Biochemist: The target is a DUF5615 family PIN-like protein from Planctomycetia, and the design is an 87-residue minibinder.

Target sequence: MLKGYADVHVVFAIVEALRRRGMDVDTVQDRGRDEAEDAELLAEALASQRVMLTNDTDFLALAASHAARGETFAPIYFWPQQGRPIGEMVRRVLREAASEDYGSACSRVHFL

Starting binder: NKFEVLRIAFIYMYYSTPKISPLVKELKEIIKEDEENEETDKKIKKLLKKILKIIKNKYIKKILKKLIKDKKVRKLFRKAIKAFKKQ

In silico complex, binder last:
Amino acid sequence: MLKGYADVHVVFAIVEALRRRGMDVDTVQDRGRDEAEDAELLAEALASQRVMLTNDTDFLALAASHAARGETFAPIYFWPQQGRPIGEMVRRVLREAASEDYGSACSRVHFL
Amino acid sequence: NKFEVLRIAFIYMYYSTPKISPLVKELKEIIKEDEENEETDKKIKKLLKKILKIIKNKYIKKILKKLIKDKKVRKLFRKAIKAFKKQ
């Protein structure tokens, strides 16, 4: 199962539920990186072999930039801010994180 | 991967601001319902130009300019949108 790195906007109830279900999820807050640039956070996710968990479209723009330049970037699990119920989002994240290895997940936006 | 770049750009446009969302929804409907012909291609280019005026992100703007200029890129973009399933 892939490990996660949650940006500040991911609802903590989702993070807690993922952890209870056995997913290793760090948060930007846990790392004291609340004020870091999105580009830095995405690079940190890659360096620690974690998927970036986010509902922020700024990460999509970064992904598009990396993809256009042929640059590797951390897998991004994206869902819209006005998304599904928390329980459904948790199930979707866990299913995606169990579906492939980190290398095959890399350099893609996973729309949940 | 050109397909992935275009798919990401579409998702960005769909969710980035409420101002763009109606234009992107109209674009999606034209692509979903249409035959590939010159008339519908002109409608798509017109909508892309309207979206370009609103988008501020420089990387997404670069992709939009390519879509407006290049019919082959637009064809691939249509495939990306047809494959997109709203969550």

Where do they meet?

Structural biologist: Mainly along the target's alanine-rich helix from T57 to R69 and its strand residues F78, V109 and F111. Binder helix 1 makes most of the contacts, assisted by helix 4. Every structure and binding effect here is computed rather than measured.

Biochemist: Let's compare each mutant with the baseline, the best design so far. What does the binder substitution I8L do?

Structural biologist: I8, in helix 1, rests against target L60, A63, A64 and V109. Predicted binding is reduced. Leucine loses target L60, binder E4 and R7 lose their hydrogen bonds to the target's V109 backbone, and binder I11 leaves target F78. Leucine's different branching may keep the helix from seating closely.

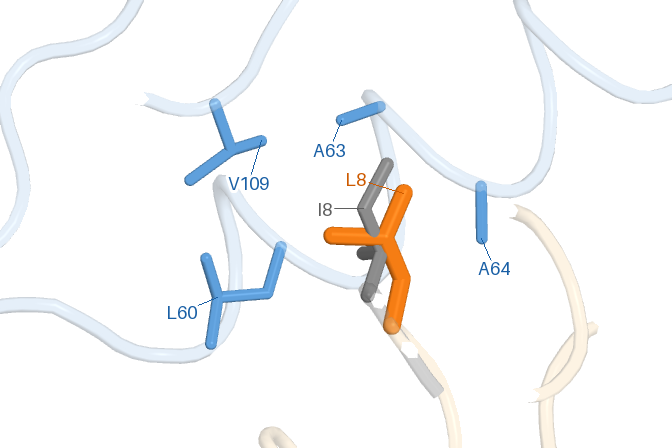
I8L beside target L60, A63, A64 and V109, with the old side chain gray, the new one orange and target residues blue. Each close-up shows one of several predicted models, with close polar atoms joined by dashes; only those that persist from model to model count as bonds in the text.

Biochemist: And V5A?

Structural biologist: V5, a turn earlier, touches target A67 and A68. Predicted binding is greatly improved, and this becomes the baseline. Alanine keeps both contacts, while binder E4 gains target A67 and binder I63 gains target A64. Alanines make a shallow surface, so a smaller side chain probably lets the helices approach more closely.

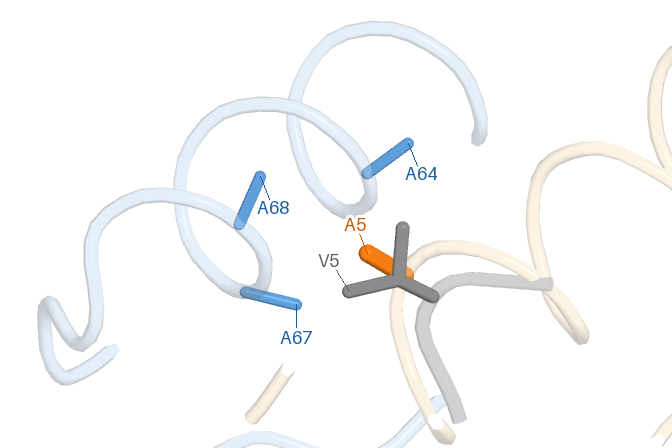
V5A with target A64, A67 and A68.

Biochemist: What about R7N?

Structural biologist: R7 hydrogen-bonds from helix 1 to the backbone of target V109. The mutant ranks far lower. Asparagine makes no lasting contact with the target. It can donate hydrogen bonds too, but is probably too short to reach the strand.

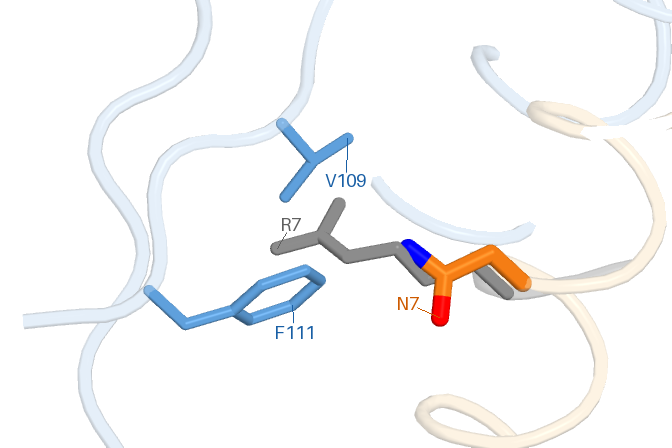
R7N with target V109 and F111.

Biochemist: How does A5T fare?

Structural biologist: A5 lies against target A67 and A68. Predicted affinity is lower. Threonine touches target A68 and hydrogen-bonds to its backbone, but loses A67, and the contacts gained with V5A disappear. Branched like valine, it likely restores bulk that the hydrogen bond cannot pay for.

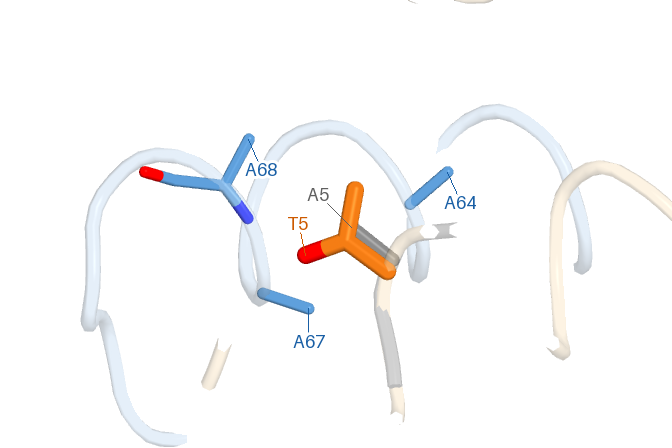
A5T with target A64, A67 and A68.

Biochemist: And A5M together with Y59W?

Structural biologist: A5 meets target A67 and A68, while Y59, in helix 4, meets target S65. The pair is predicted to diminish binding sharply. Methionine keeps alanine's partners and tryptophan adds target R69, but the contacts gained with V5A vanish again. Extra bulk may hold the helices apart, though neither substitution can be blamed alone.

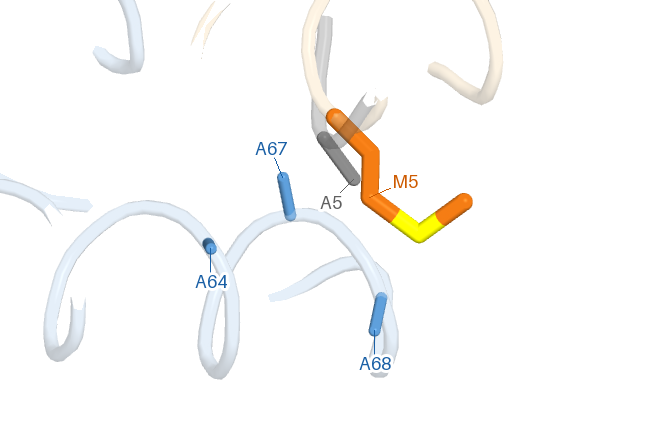
A5M with target A64, A67 and A68.

Biochemist: What does Y59L do?

Structural biologist: It replaces the tyrosine lying on target S65. Predicted binding is essentially unchanged, so the baseline stays. Leucine touches target L62 as well as S65, and the aromatic ring seems dispensable.

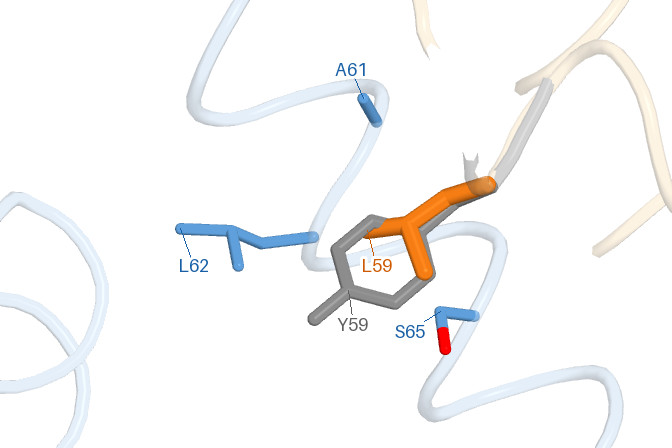
Y59L with target A61, L62 and S65.

Biochemist: How about K2M with Y12F?

Structural biologist: Both are in helix 1, where K2 grazes target A67 and Y12 covers target T57, L60 and A61. This mutant ranks about level and is not kept. Methionine brushes target A68, and phenylalanine retains tyrosine's partners, suggesting that the hydroxyl adds little.

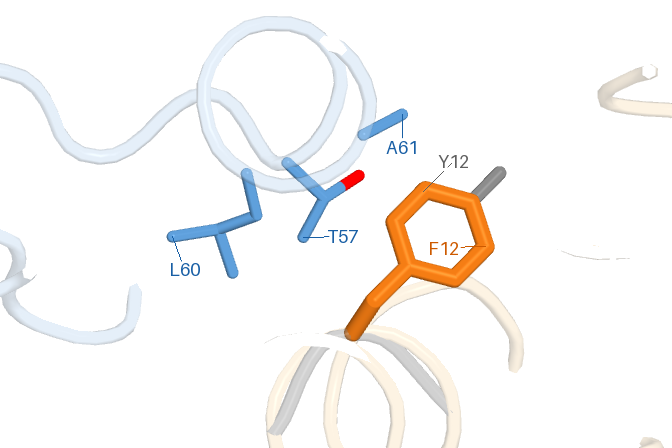
Y12F with target T57, L60 and A61.

Biochemist: And I8A with Y59L?

Structural biologist: I8 contacts target L60, A63, A64 and V109, and Y59 contacts target S65. Predicted affinity is higher, so both substitutions join V5A in the baseline. A8 keeps only target A63 and A64, but L59 spans target A61, L62 and S65, and binder A5 gains target A64. Since Y59L alone was neutral, I8A probably makes the difference, perhaps in cooperation with it. Where leucine merely rearranged the bulk at position 8, alanine removes it, which may allow a closer fit.

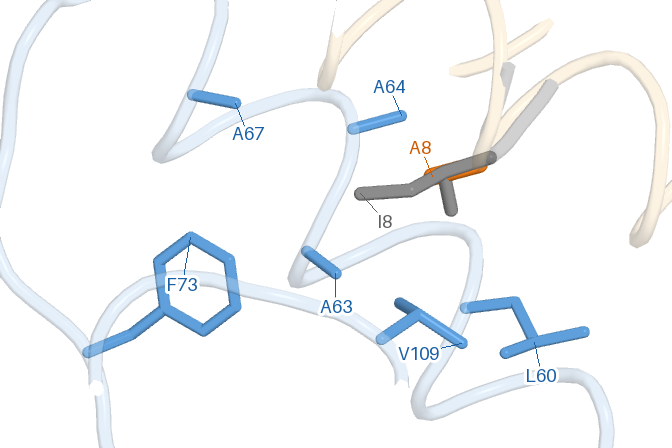
I8A with target L60, A63, A64, A67, F73 and V109.

Biochemist: What happens with Y15E and I60T?

Structural biologist: Y15, in helix 1, sits against target F78, P80 and F111, and I60, in helix 4, against target A61. Predicted binding is greatly reduced. Glutamate keeps tyrosine's neighbors, while threonine hardly reaches target A61. Binder I11 loses target F78, and binder L59 loses target A61. A charge on a hydrophobic patch is probably costly, but the smaller, more polar threonine may share the blame.

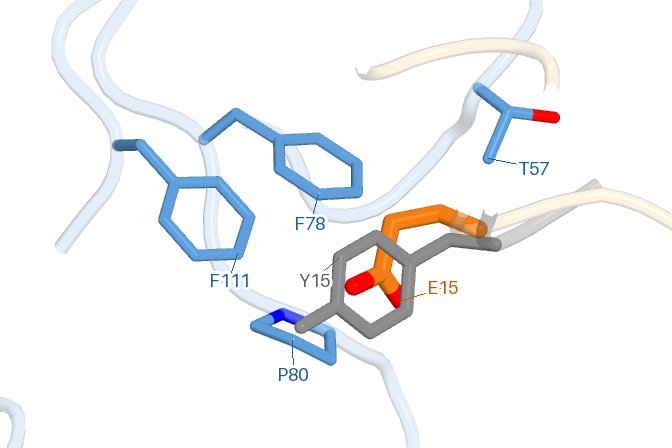
Y15E with target T57, F78, P80 and F111.

Biochemist: And E4Y?

Structural biologist: E4, in helix 1, touches target A67 and R108 and hydrogen-bonds to the backbone of target V109. The mutant ranks lower. Tyrosine retains only target R108. Its ring likely cannot reproduce the way glutamate accepts a backbone hydrogen bond, and it offers no negative charge beside the arginine.

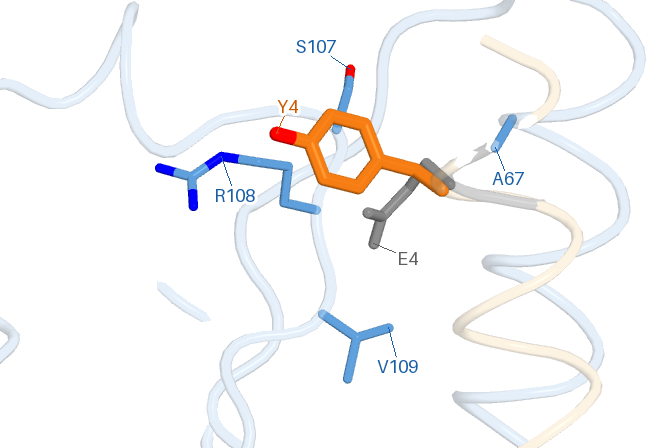
E4Y with target A67, S107, R108 and V109.

Biochemist: What about N1S?

Structural biologist: N1, at the binder's tip, shares a backbone-to-backbone hydrogen bond with target A67. Predicted affinity is about the same, and the baseline keeps asparagine. Serine makes the same bond, as expected for one that uses no side chain.

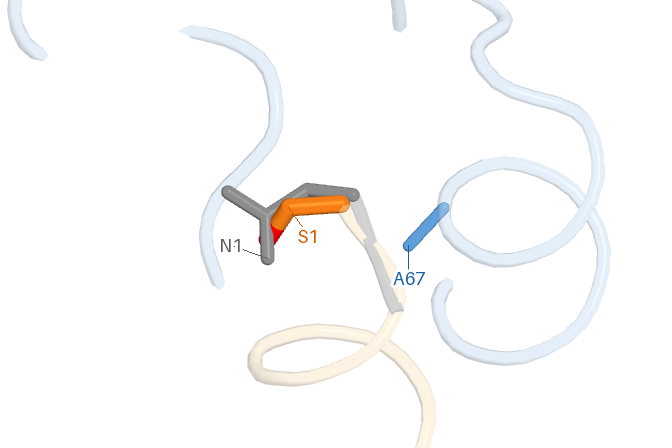
N1S with target A67.

Biochemist: How do A9V and N57Y fare together?

Structural biologist: A9, in helix 1, skims target A64, and the binder's loop residue N57 only just reaches target D58 and A61. Predicted affinity is much lower. Valine still makes little contact and tyrosine settles on target A61, while binder L59 loses target A61 and L62. Either larger side chain could be disturbing helix 4.

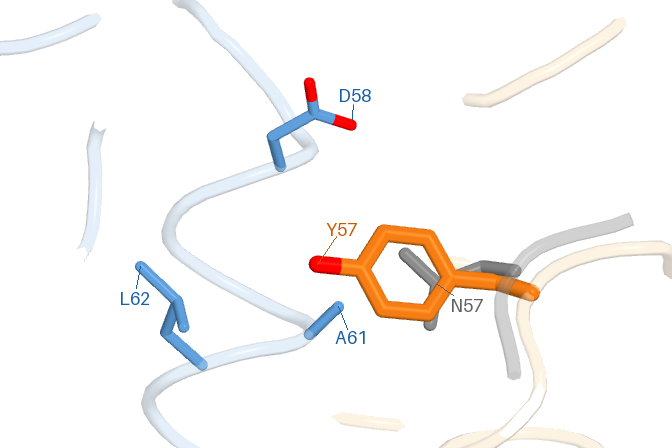
N57Y with target D58, A61 and L62.

Biochemist: And I11Y?

Structural biologist: I11, in helix 1, nestles among target L60, F78 and F111. This substitution is predicted to diminish binding. Tyrosine holds only target F111, which binder Y15 and F84 both lose. The long polar ring seems to fit poorly and displace its neighbors.

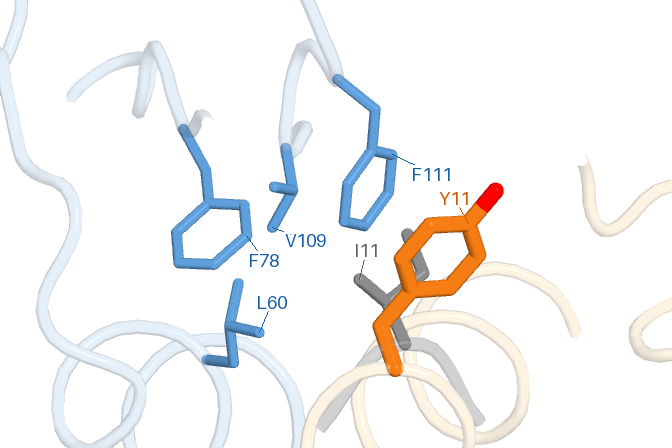
I11Y with target L60, F78, V109 and F111.

Biochemist: What about A9I with Y12L?

Structural biologist: A9 lightly touches target A64, and Y12 lies across target T57, L60 and A61. The pair ranks far lower. Isoleucine now presses on target A64 and leucine keeps tyrosine's partners, but binder A8, Y15 and L59 lose target A63, F78 and A61, respectively. Position 9 may act as a wedge, although losing the ring at 12 could also matter.

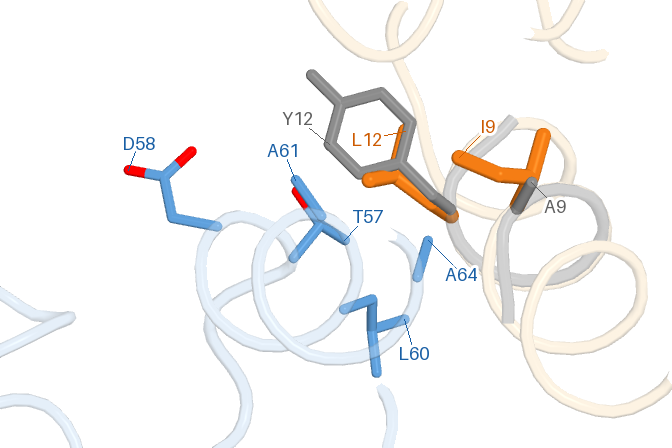
Y12L and A9I with target T57, D58, L60, A61 and A64.

Biochemist: And R7F with A9W?

Structural biologist: R7 bonds to the target's V109 backbone, and A9 grazes target A64. Predicted binding is greatly reduced. The mutant cannot be placed reliably, so no contacts explain the result. On chemistry alone, phenylalanine cannot make arginine's hydrogen bond, and tryptophan may be too large.

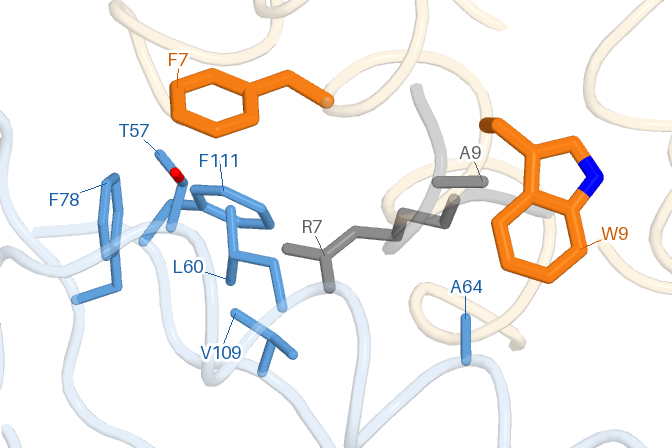
A9W and R7F with target T57, L60, A64, F78, V109 and F111.

Biochemist: What does Q87R do?

Structural biologist: Q87, the binder's C-terminal residue, hydrogen-bonds to target R92 and, through its own backbone, to target R84. Predicted binding is about unchanged, so glutamine stays. Arginine keeps the backbone bond, touches target F111 and L112, and bonds to the F111 backbone. It also trades the bond with target R92 for a positive charge near target R92 and R95, which may cancel those gains.

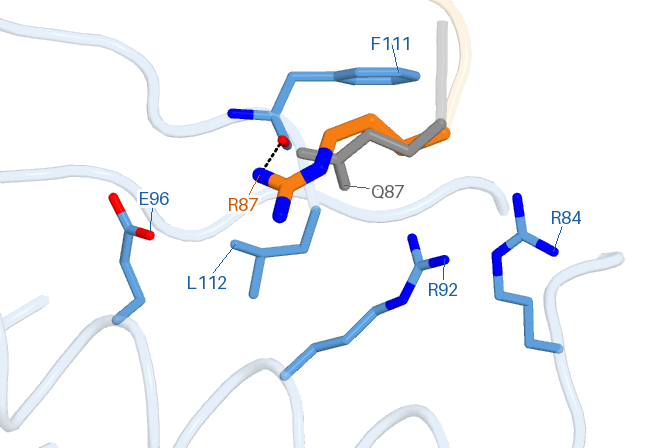
Q87R with target R84, R92, E96, F111 and L112.

Biochemist: How about A5M with N57K?

Structural biologist: A5 now fits against target A64, A67 and A68, while N57 brushes target D58 and A61. The mutant ranks lower. Lysine forms a salt bridge with target D58, but binder M5 and I63 lose target A64, and binder L59 shifts from target A61 and L62 to A64. Bulk at position 5 plausibly outweighs the salt bridge, though lysine's own effect is unknown.

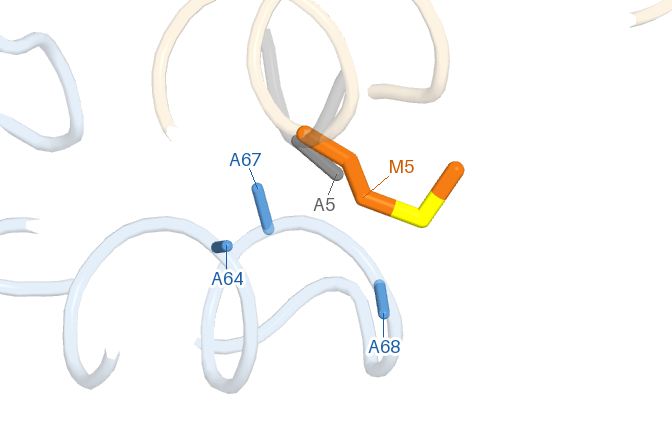
A5M with target A64, A67 and A68.

Biochemist: And E4R with A5L?

Structural biologist: E4 engages target A67, R108 and the V109 backbone, and A5 meets target A64, A67 and A68. Predicted affinity is far lower. The modelled arrangement is too uncertain to give new contacts. Arginine could repel target R108 and leucine could crowd the target helix, but both ideas are conjecture.

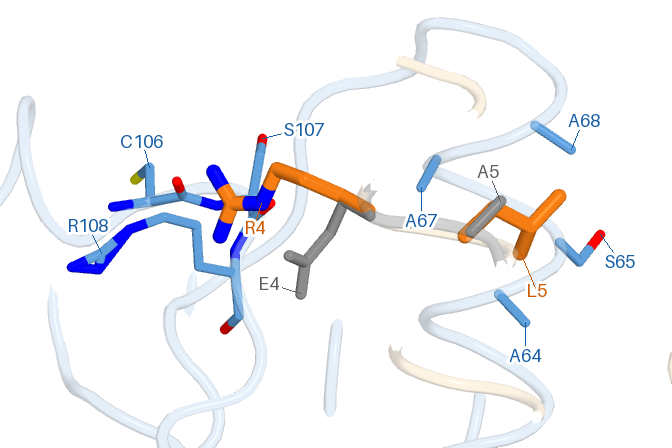
E4R and A5L laid onto the baseline's pose, with target A64, A67, A68 and R108 among the residues drawn.

Biochemist: Which design ranks highest overall?

Structural biologist: The one carrying V5A, I8A and Y59L. Its predicted binding is greatly improved over the start, and its interface is modelled with confidence.

Final binder: NKFEALRAAFIYMYYSTPKISPLVKELKEIIKEDEENEETDKKIKKLLKKILKIIKNKLIKKILKKLIKDKKVRKLFRKAIKAFKKQ

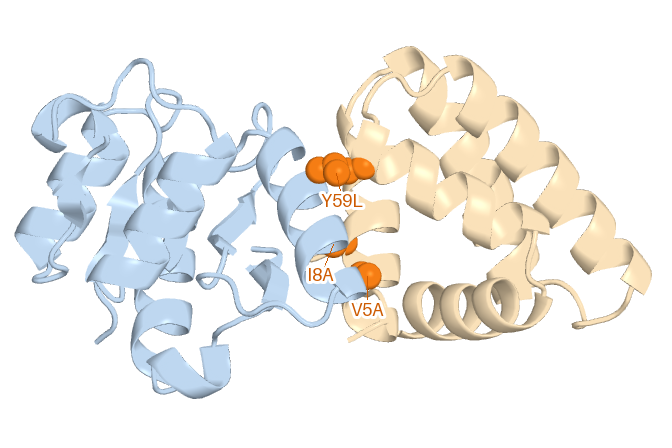
The final complex, with the target pale blue, the binder pale orange and the side chains from V5A, I8A and Y59L as orange spheres.

Biochemist: So what does this target want from a binder?

Structural biologist: The predictions favor small side chains facing its alanine-rich helix, with alanine at binder positions 5 and 8. Position 9 probably should stay small too, though it was only enlarged alongside other substitutions. At the target's V109 backbone, they favor hydrogen bonds from binder E4 and R7. Over target L60, F78 and F111, they favor hydrophobic cover: isoleucine at 11 and, on evidence from paired substitutions, aromatic rings at 12 and 15. Binder L59, I60 and I63 add nonpolar support from helix 4, while positions 1, 2 and 87 tolerate the changes tried.

They disfavor bulk at 5, leucine at 8, tyrosine at 11, losing either hydrogen bond to the strand, and probably charge at 15. A new hydrogen bond or salt bridge is not expected to help if it comes at the cost of the close fit between the helices.